Mutating a minibinder against an OsmC family protein

The target was an OsmC family protein from Pseudomonadota.

Target sequence: MDIKVSWAGEALFIGESTTGHKVLMDGPSEGGGHDLGPRPMEMLLLGTGSCSCYDVLSILKKSRQDVVACEVEVSSKRAITEPKVFTNIHIHFKVTGIDLKERQVE

Starting binder sequence: DNNPYGEIEVLERRRRPDGTIFERLRVRAESQADVLFAIAHRYAGRNADVDITFYPDGRVRVAATIIDPN

Predicted starting complex, target first:
């Protein structure tokens, strides 16, 4: 897996995936951003959530189970001063499947 | 159970009267990103509400409530 991230001026970053898809990231307005894309830190949270759902779907597909919904909601708090590291992350994992409930009750 | 992104130690785990499971963890990982990946890996496929706290001294604590799947 080979990706590239390039600074594109001001607070803009262009990410390029292994297969050539591009993502624009932008910083907050107080840091020179113009809300032209998700924040760099939001990409980390989005990646985590999507990877979690993907793993669930892969496992259930192999087991021939039906998944109705898979969602991950993330909220976070960051330090007020630099570096603005995370101080708290709250994650809500939600998976809904019809066959899962019936099989597991047994 | 080994986690590929970090070390997880279960400090507390109990089943509540409503059938949910509460657990409290200590997580050790190379970075905040690895902590996030470790937690996502542990709770993938479950209905869970997870709160991760990063302390200034570098400790990472997790409190999670696991709800049985629907």
């Amino acid at each position: 897996m080979d990706i590239k991230v390039s600074w594109a001026g001001e607070a803009l970053f262009i990410g390029e995936s292994t297969t050539g898809h591009k993502v624009l990231m932008d910083g907050p307005s107080e840091g020179g951003g113009h809300d032209l894309g998700p924040r760099p830190m939001e990409m980390l949270l989005l990646g985590t959530g999507s990877c979690s759902c993907y793993d669930v779907l892969s496992i259930l597909k192999k087991s021939r189970q039906d998944v109705v919904a898979c969602e991950v909601e993330v909220s976070s708090k960051r330090a007020i001063t630099e570096p603005k590291v995370f101080t708290n992350i709250h994650i809500h994992f939600k998976v809904t499947g019809i066959d899962l409930k019936e099989r597991q009750v047994e | 159970d080994n986690n590929p992104y970090g070390e997880i130690e279960v400090l507390e785990r109990r089943r509540r009267p409503d059938g949910t499971i509460f657990e409290r963890l200590r997580v050790r990982a190379e970075s905040q990103a690895d902590v996030l990946f470790a937690i996502a890996h542990r709770y993938a496929g479950r209905n869970a509400d997870v709160d991760i706290t990063f302390y200034p001294d570098g400790r990472v604590r997790v409190a999670a409530t696991i709800i049985d799947p629907n």

All structures and outcomes described here are computed predictions, and none has been measured in an experiment.

1. Adding D51N/I52K to the starting binder was predicted to make binding much weaker. Binder Asp51 had hydrogen-bonded to target Asn88, while binder Ile52 had paired backbones with target Ile89 and rested against it. The variant had no reliable bound structure. A charged lysine may have been a poor neighbour for that nonpolar target residue, though the mutations were not tested separately. The starting design remained the current lead.

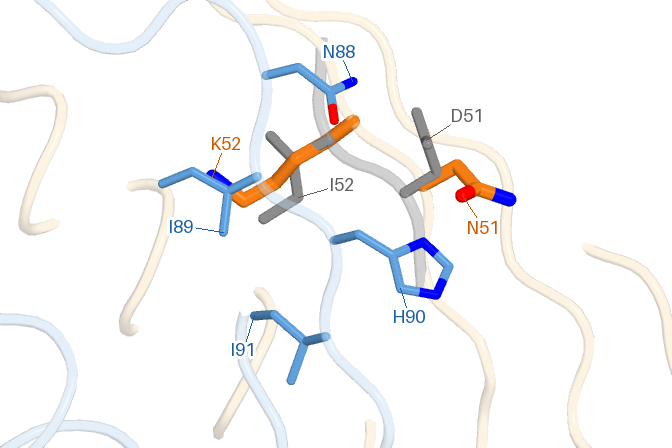
I52K and D51N laid onto the earlier pose near target Asn88, Ile89, His90 and Ile91, with old side chains in gray, new ones in orange and target residues in blue. Each close-up shows one of several predicted models, with close polar atoms joined by dashes; a bond that most other predictions lack is treated as absent in the text.

2. A33L/F54I probably impaired binding severely, according to the model. Binder Ala33 had sat against target Leu44, and binder Phe54 against target Phe86, Thr87 and Ile89. The variant could not be placed with confidence and was dropped. Leucine may have crowded a spot suited to alanine, or isoleucine may have covered less surface than the aromatic ring.

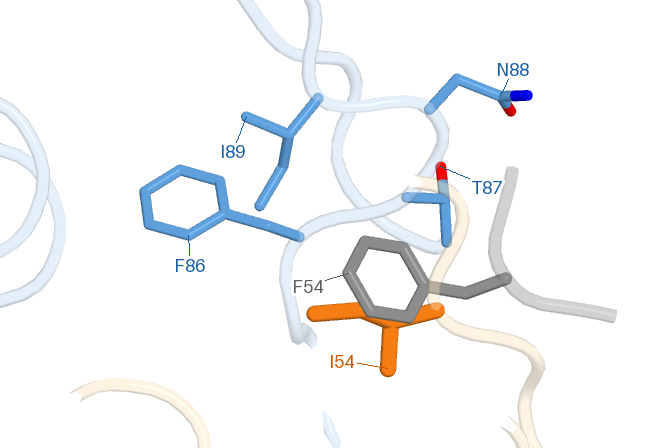
F54I beside target Phe86, Thr87, Asn88 and Ile89.

3. From what the model said, R46V/I52L likely enhanced binding. The binder's loop position 46 only grazed the target with either residue. On its third strand, Leu52 kept the backbone pairing with target Ile89 and now touched target Ile91 too. Binder Asp51 switched its hydrogen bond from target Asn88 to His90, and the backbone of binder Ala40 gained one to target Ser52. Leucine's different branching plausibly fitted this nonpolar patch better, but the gain belonged to the pair, which was carried into the current lead.

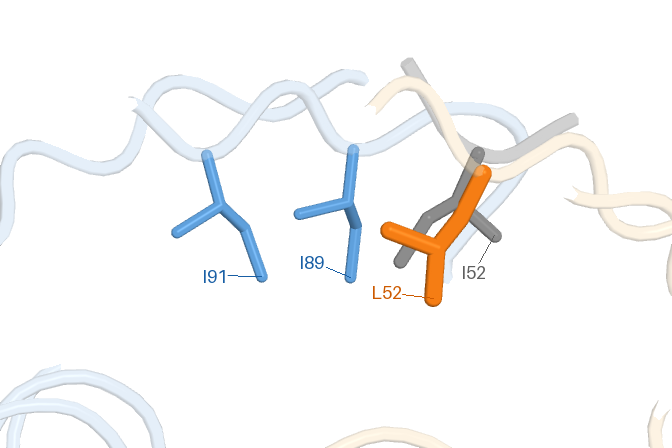
I52L beside target Ile89 and Ile91.

4. The I39Y/A40I form of the binder was predicted to grip the target far less tightly. In the binder's helix, Ile39 had leaned on target Phe93, and Ala40 had nestled against target Thr48 and Ser52. Both replacements added bulk, which may have kept the helix from seating, although there was no dependable complex to show it. Neither was kept.

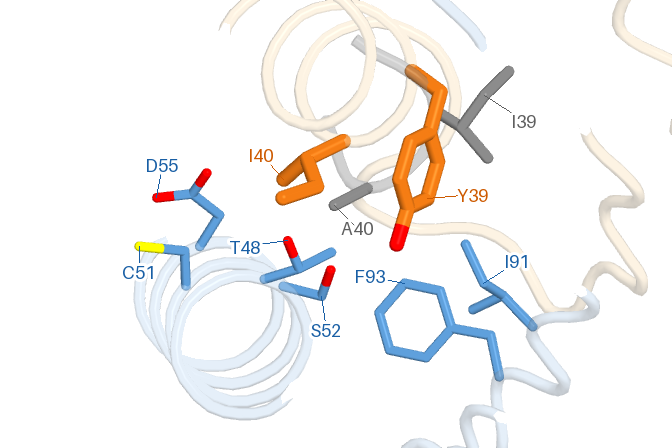
A40I and I39Y among target Thr48, Cys51, Ser52, Asp55, Ile91 and Phe93.

5. Q32I/N70V came out as affinity-reducing in the prediction and was set aside. Binder Gln32 had touched target Val85 and Phe86 and hydrogen-bonded to the latter's backbone. Isoleucine, whose side chain cannot form such a bond, kept only the packing against target Phe86. Binder Ala33 also lost contact with target Leu44, and binder Ala40 its bond to target Ser52. Since binder position 70 had no lasting contact either way, losing the glutamine seemed the likelier cause.

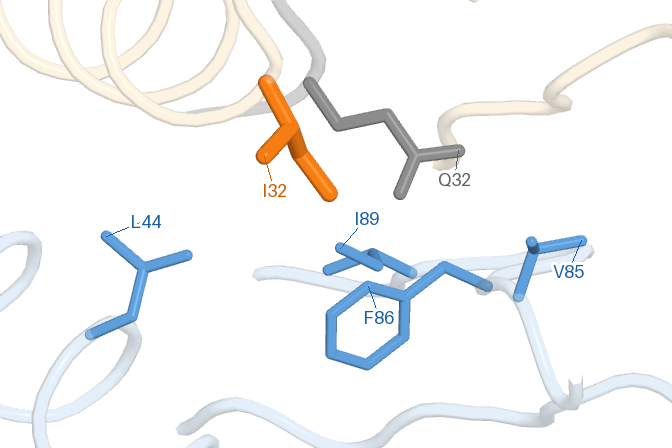
Q32I near target Leu44, Val85, Phe86 and Ile89.

6. With A40S/D49E present, the binder's hold was expected to loosen sharply. Binder Asp49 had hydrogen-bonded to target His90 and His92, and glutamate offered the same charge on a longer arm that may have overshot them. Serine added a polar group where binder Ala40 had fitted against target Thr48 and Ser52. With no trustworthy bound structure, either remained a possible cause, and the current lead stood.

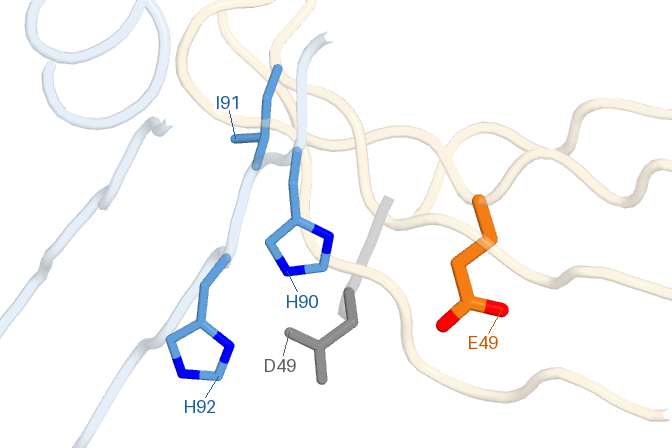
D49E laid onto the earlier pose beside target His90, Ile91 and His92.

7. Adding Y43F to the binder was predicted to make binding tighter. Both rings lay against target Phe93 from the binder's helix, and binder Asp49 gained packing against target His92. The only chemical change was the removal of a hydroxyl, suggesting that this nonpolar site preferred a plain aromatic ring. The variant became the current lead.

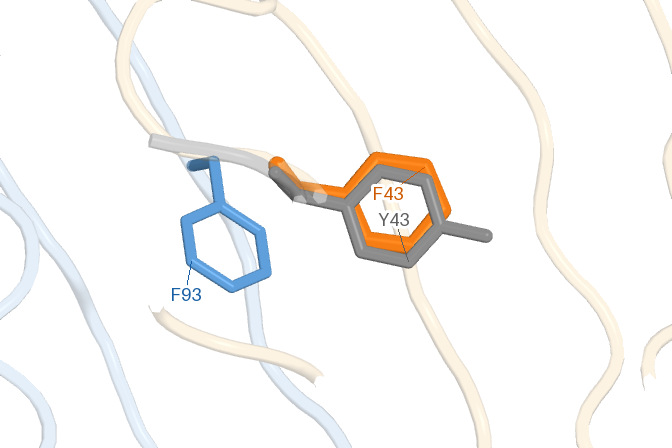
Y43F beside target Phe93.

8. D1S/T53V probably improved binding, by the model's estimate, and both mutations were carried forward. Binder position 1 had no stable contact before or after, and position 53 only brushed target Thr87 and Asn88. Valine resembles threonine in shape and suits a strand well, but the contacts did not explain the gain.

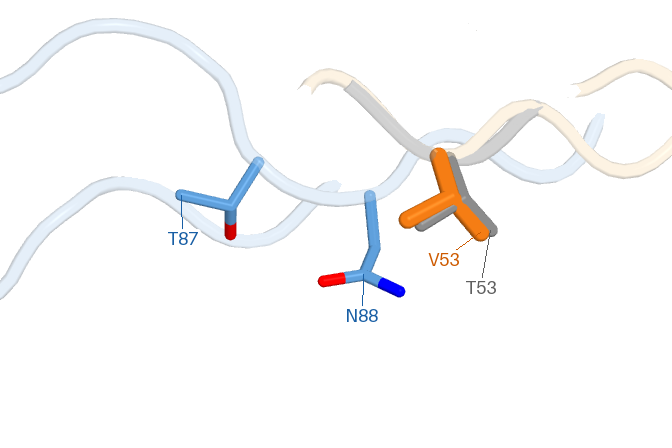
T53V near target Thr87 and Asn88.

9. From what the model said, A40G likely had little effect on binding. Without its methyl group, binder residue 40 stopped packing against target Thr48 and Ser52 but kept its backbone hydrogen bond to the serine. Meanwhile, binder Arg15 gained a salt bridge with target Glu106, and binder Phe37 reached target Gly47, perhaps offsetting the loss. The current lead kept its alanine.

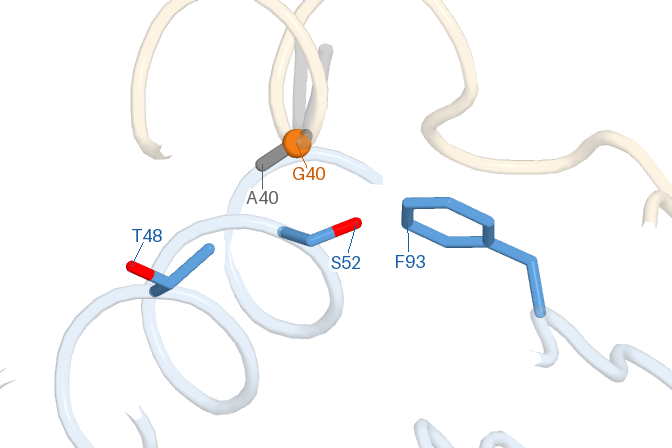
A40G near target Thr48, Ser52 and Phe93.

10. The A40G/A64T form was predicted to grip far less tightly, gave no credible complex and was discarded. Because A40G alone had been tolerated, the result pointed to A64T, at least in combination with the glycine. Binder Ala64 lay on the fourth strand without any steady target contact, so the larger threonine may have disturbed the binder's own fold.

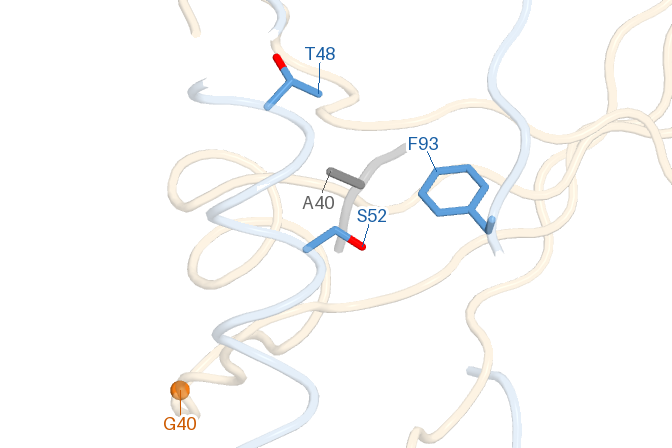
A40G laid onto the earlier pose near target Thr48, Ser52 and Phe93.

11. The prediction for A40L/R42K was strongly affinity-reducing, and the current lead was unchanged. Binder Leu40 reached target Ile91 and Phe93 as well as Thr48 and Ser52, but lost the backbone bond to that serine. Binder Leu36 came away from target Leu44, and binder Phe37 from target Cys51. Binder Lys42 also lacked the arginine's faint contact with target Val105. Leucine may have levered the helix out of position, gaining local contacts at its neighbours' expense.

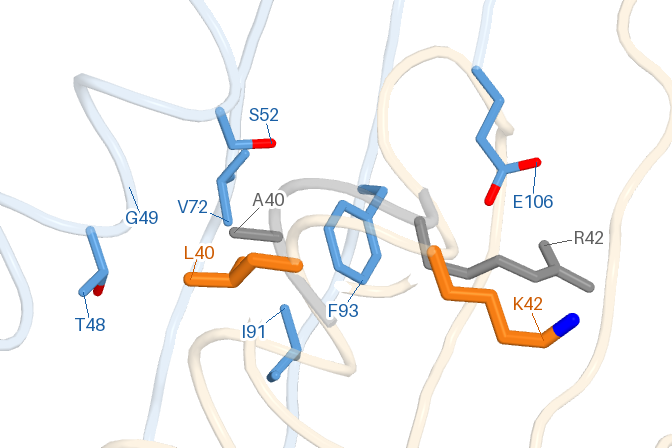
A40L and R42K with target Thr48, Ser52, Ile91, Phe93 and Glu106 among the residues drawn.

12. With N70Q present, the binder's hold was expected to stay about the same. The mutation lengthened the binder's last side chain while keeping its amide, and neither version made a lasting contact with the target. It was not adopted.

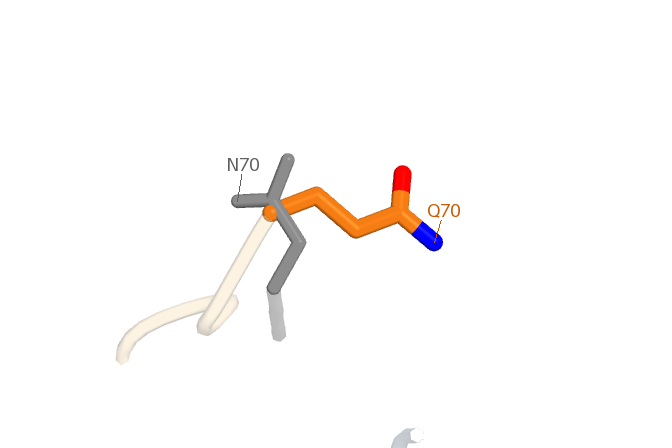
N70Q, with no target residue close enough to be drawn.

13. Adding S1D/F43Y was predicted to make binding weaker. Both mutations restored starting residues. Binder position 1 still had no steady contact and Tyr43 still met target Phe93, but binder Ala40 lost its packing against target Thr48 and Ser52. This agreed with the preference for phenylalanine in trial 7, although S1D may have contributed. The current lead kept Ser1 and Phe43.

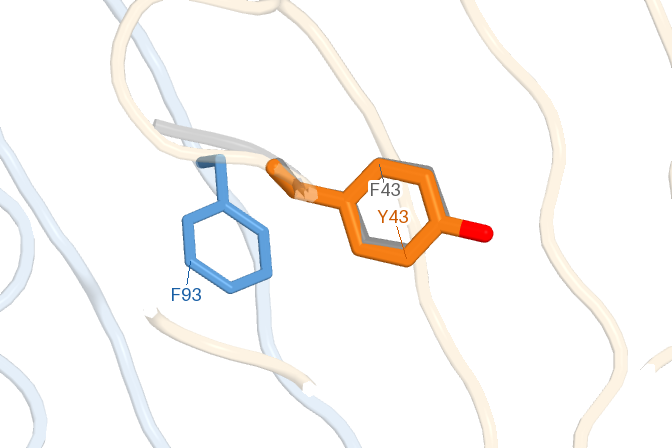
F43Y beside target Phe93.

14. H41S/F54I probably impaired binding greatly, as modelled, and was rejected. Binder His41 had hydrogen-bonded to target Asp55, which a short serine might not reach, and the ring of binder Phe54 had covered target Phe86, Thr87 and Ile89. As in trial 2, no convincing complex emerged. The repetition suggested that the ring mattered, but F54I was never tested alone.

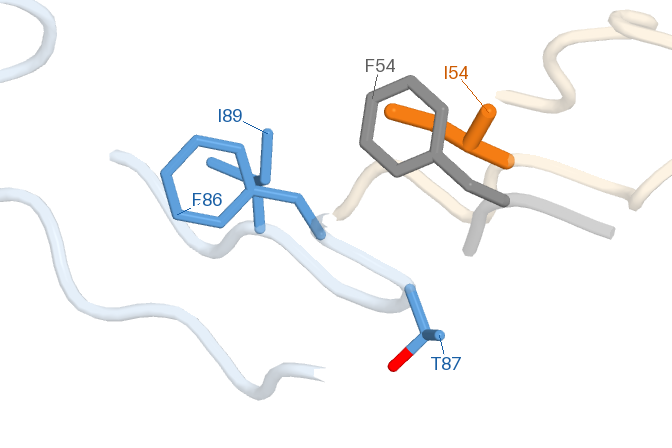
F54I beside target Phe86, Thr87 and Ile89.

15. From what the model said, Q32W/V50F likely diminished binding by a wide margin. Binder Val50 had paired backbones with target Ile91 and tucked against target Phe93, where a large ring may not have fitted. Tryptophan also replaced the amide with which binder Gln32 had bonded to the backbone of target Phe86. The variant's placement was uncertain, and the current lead stayed.

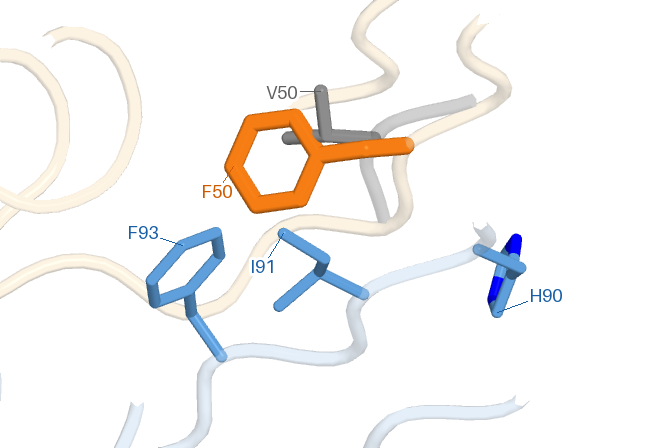
V50F laid onto the earlier pose near target His90, Ile91 and Phe93.

16. The S1K/V53N form was predicted to grip less tightly and was not kept. Binder Lys1 made no stable contact. Target Asn88 gained hydrogen bonds from the binder's Asn53, Asp51 and Leu52 backbone, but binder Asp51 left target His90, and binder Ala40 left target Thr48. New hydrogen bonds need not be a net gain, since polar groups give up water to form them. Asparagine also suits strands less well than valine, which may have added to the cost.

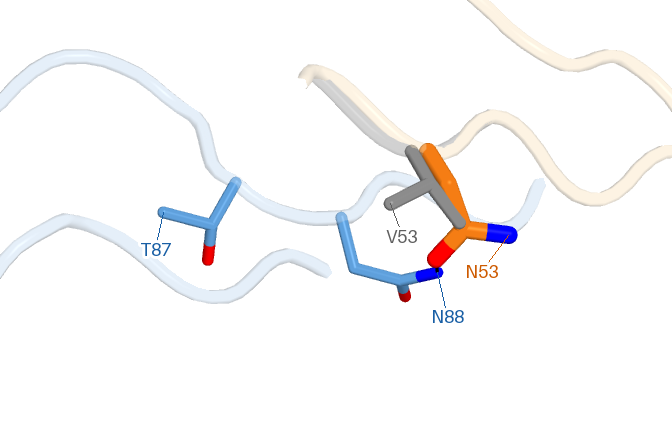
V53N beside target Thr87 and Asn88.

17. R42Y/V50N was computed to be strongly affinity-reducing, leaving the current lead in place. Binder Arg42 had only skimmed target Val105, whereas binder Val50 had sat within the paired strand against target Phe93. A polar amide beside that ring was a plausible problem, but without a reliable structure or separate trials, the tyrosine could not be ruled out.

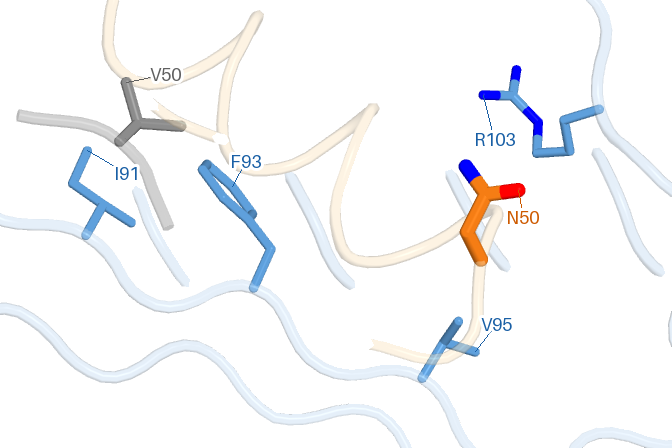
V50N laid onto the earlier pose near target Ile91, Phe93, Val95 and Arg103.

18. With Y5N/A48G present, the binder's hold was expected to tighten, and this variant became the current lead. The binder's loop position 5 had no persistent contact with either residue, and its Gly48 kept alanine's backbone pairing with target Phe93. Binder Phe37 gained contact with target Gly47, and the backbone of binder His41 bonded to target Arg103. Glycine's flexibility may have helped the strand and helix settle, though neither mutation was isolated.

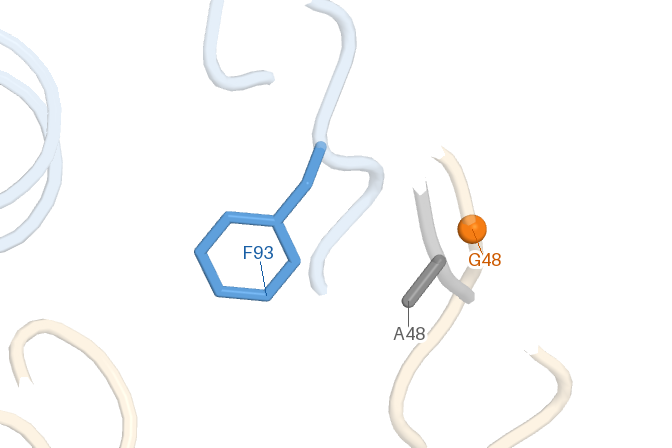
A48G beside target Phe93.

19. Adding Q32I/G45W was predicted to make binding much weaker, and the pair was dropped without yielding a dependable complex. Q32I again removed the binder amide that bonded to the backbone of target Phe86. Binder Gly45 had sat in a loop just touching target Val56 and Val95, where tryptophan may have clashed or strained the turn. The loss exceeded that in trial 5, hinting at a cost from G45W, although the current lead had changed in between.

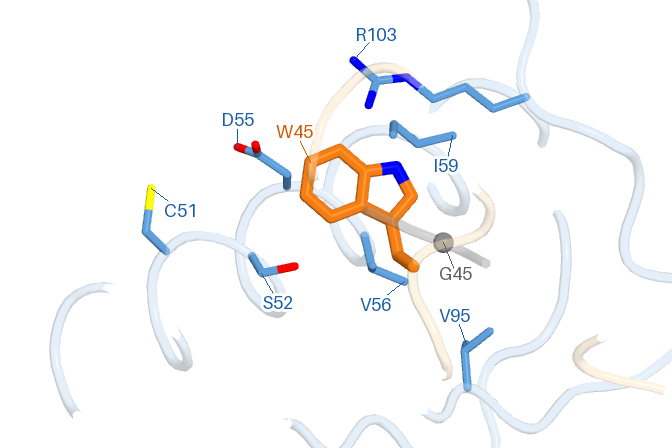
G45W laid onto the earlier pose near target Asp55, Val56, Ile59, Val95 and Arg103.

The best design came from trial 18 and carried D1S/Y5N/Y43F/R46V/A48G/I52L/T53V. It was predicted to bind far better than the starting design, with a confidently modelled interface.

Final binder sequence: SNNPNGEIEVLERRRRPDGTIFERLRVRAESQADVLFAIAHRFAGVNGDVDLVFYPDGRVRVAATIIDPN

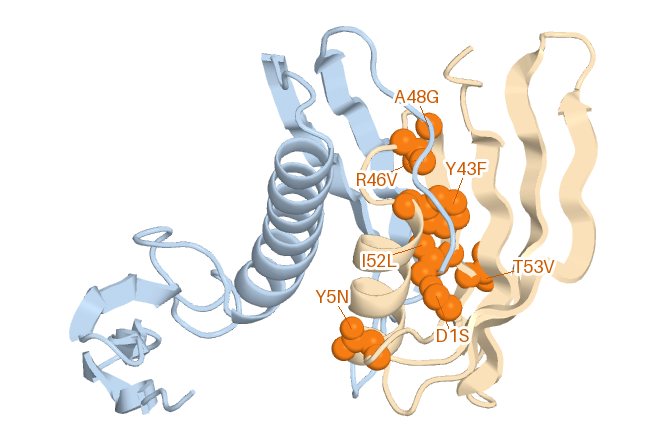
The whole final complex, with the target in pale blue, the binder in pale orange and side chains that differ from the start as orange spheres.

For this target, the predictions favor a binder that pairs a strand with the target's strand and lays a helix alongside. Binder positions 48, 50, 52 and 54 supply backbone bonds to target Phe93, Ile91, Ile89 and Thr87, respectively. The favored strand has glycine at 48, a compact nonpolar valine at 50, leucine at 52, valine at 53 and an aromatic ring at 54. Its aspartates at 49 and 51 meet target His90, with the first also reaching target His92.

On the binder's helix, the predictions favor nonpolar Ala33, Leu36 and Phe37 against the target helix around Leu44 and Thr48. Binder Ile39 and Phe43 lie against target Phe93, with phenylalanine preferred to tyrosine at 43. Binder position 40 is best kept to alanine or glycine. The binder's polar Gln32, His41 and loop residue Asn47 add hydrogen bonds to the target's Phe86 backbone, Asp55 and Val95 backbone.

The predictions disfavor extra bulk at binder positions 33, 39, 40, 45 and 50, polar or charged side chains at 50 and 52, and the loss of Gln32 or Phe54. These warnings all come from paired mutations, so each is less certain than the overall preference for a closely seated helix beside an undisturbed strand.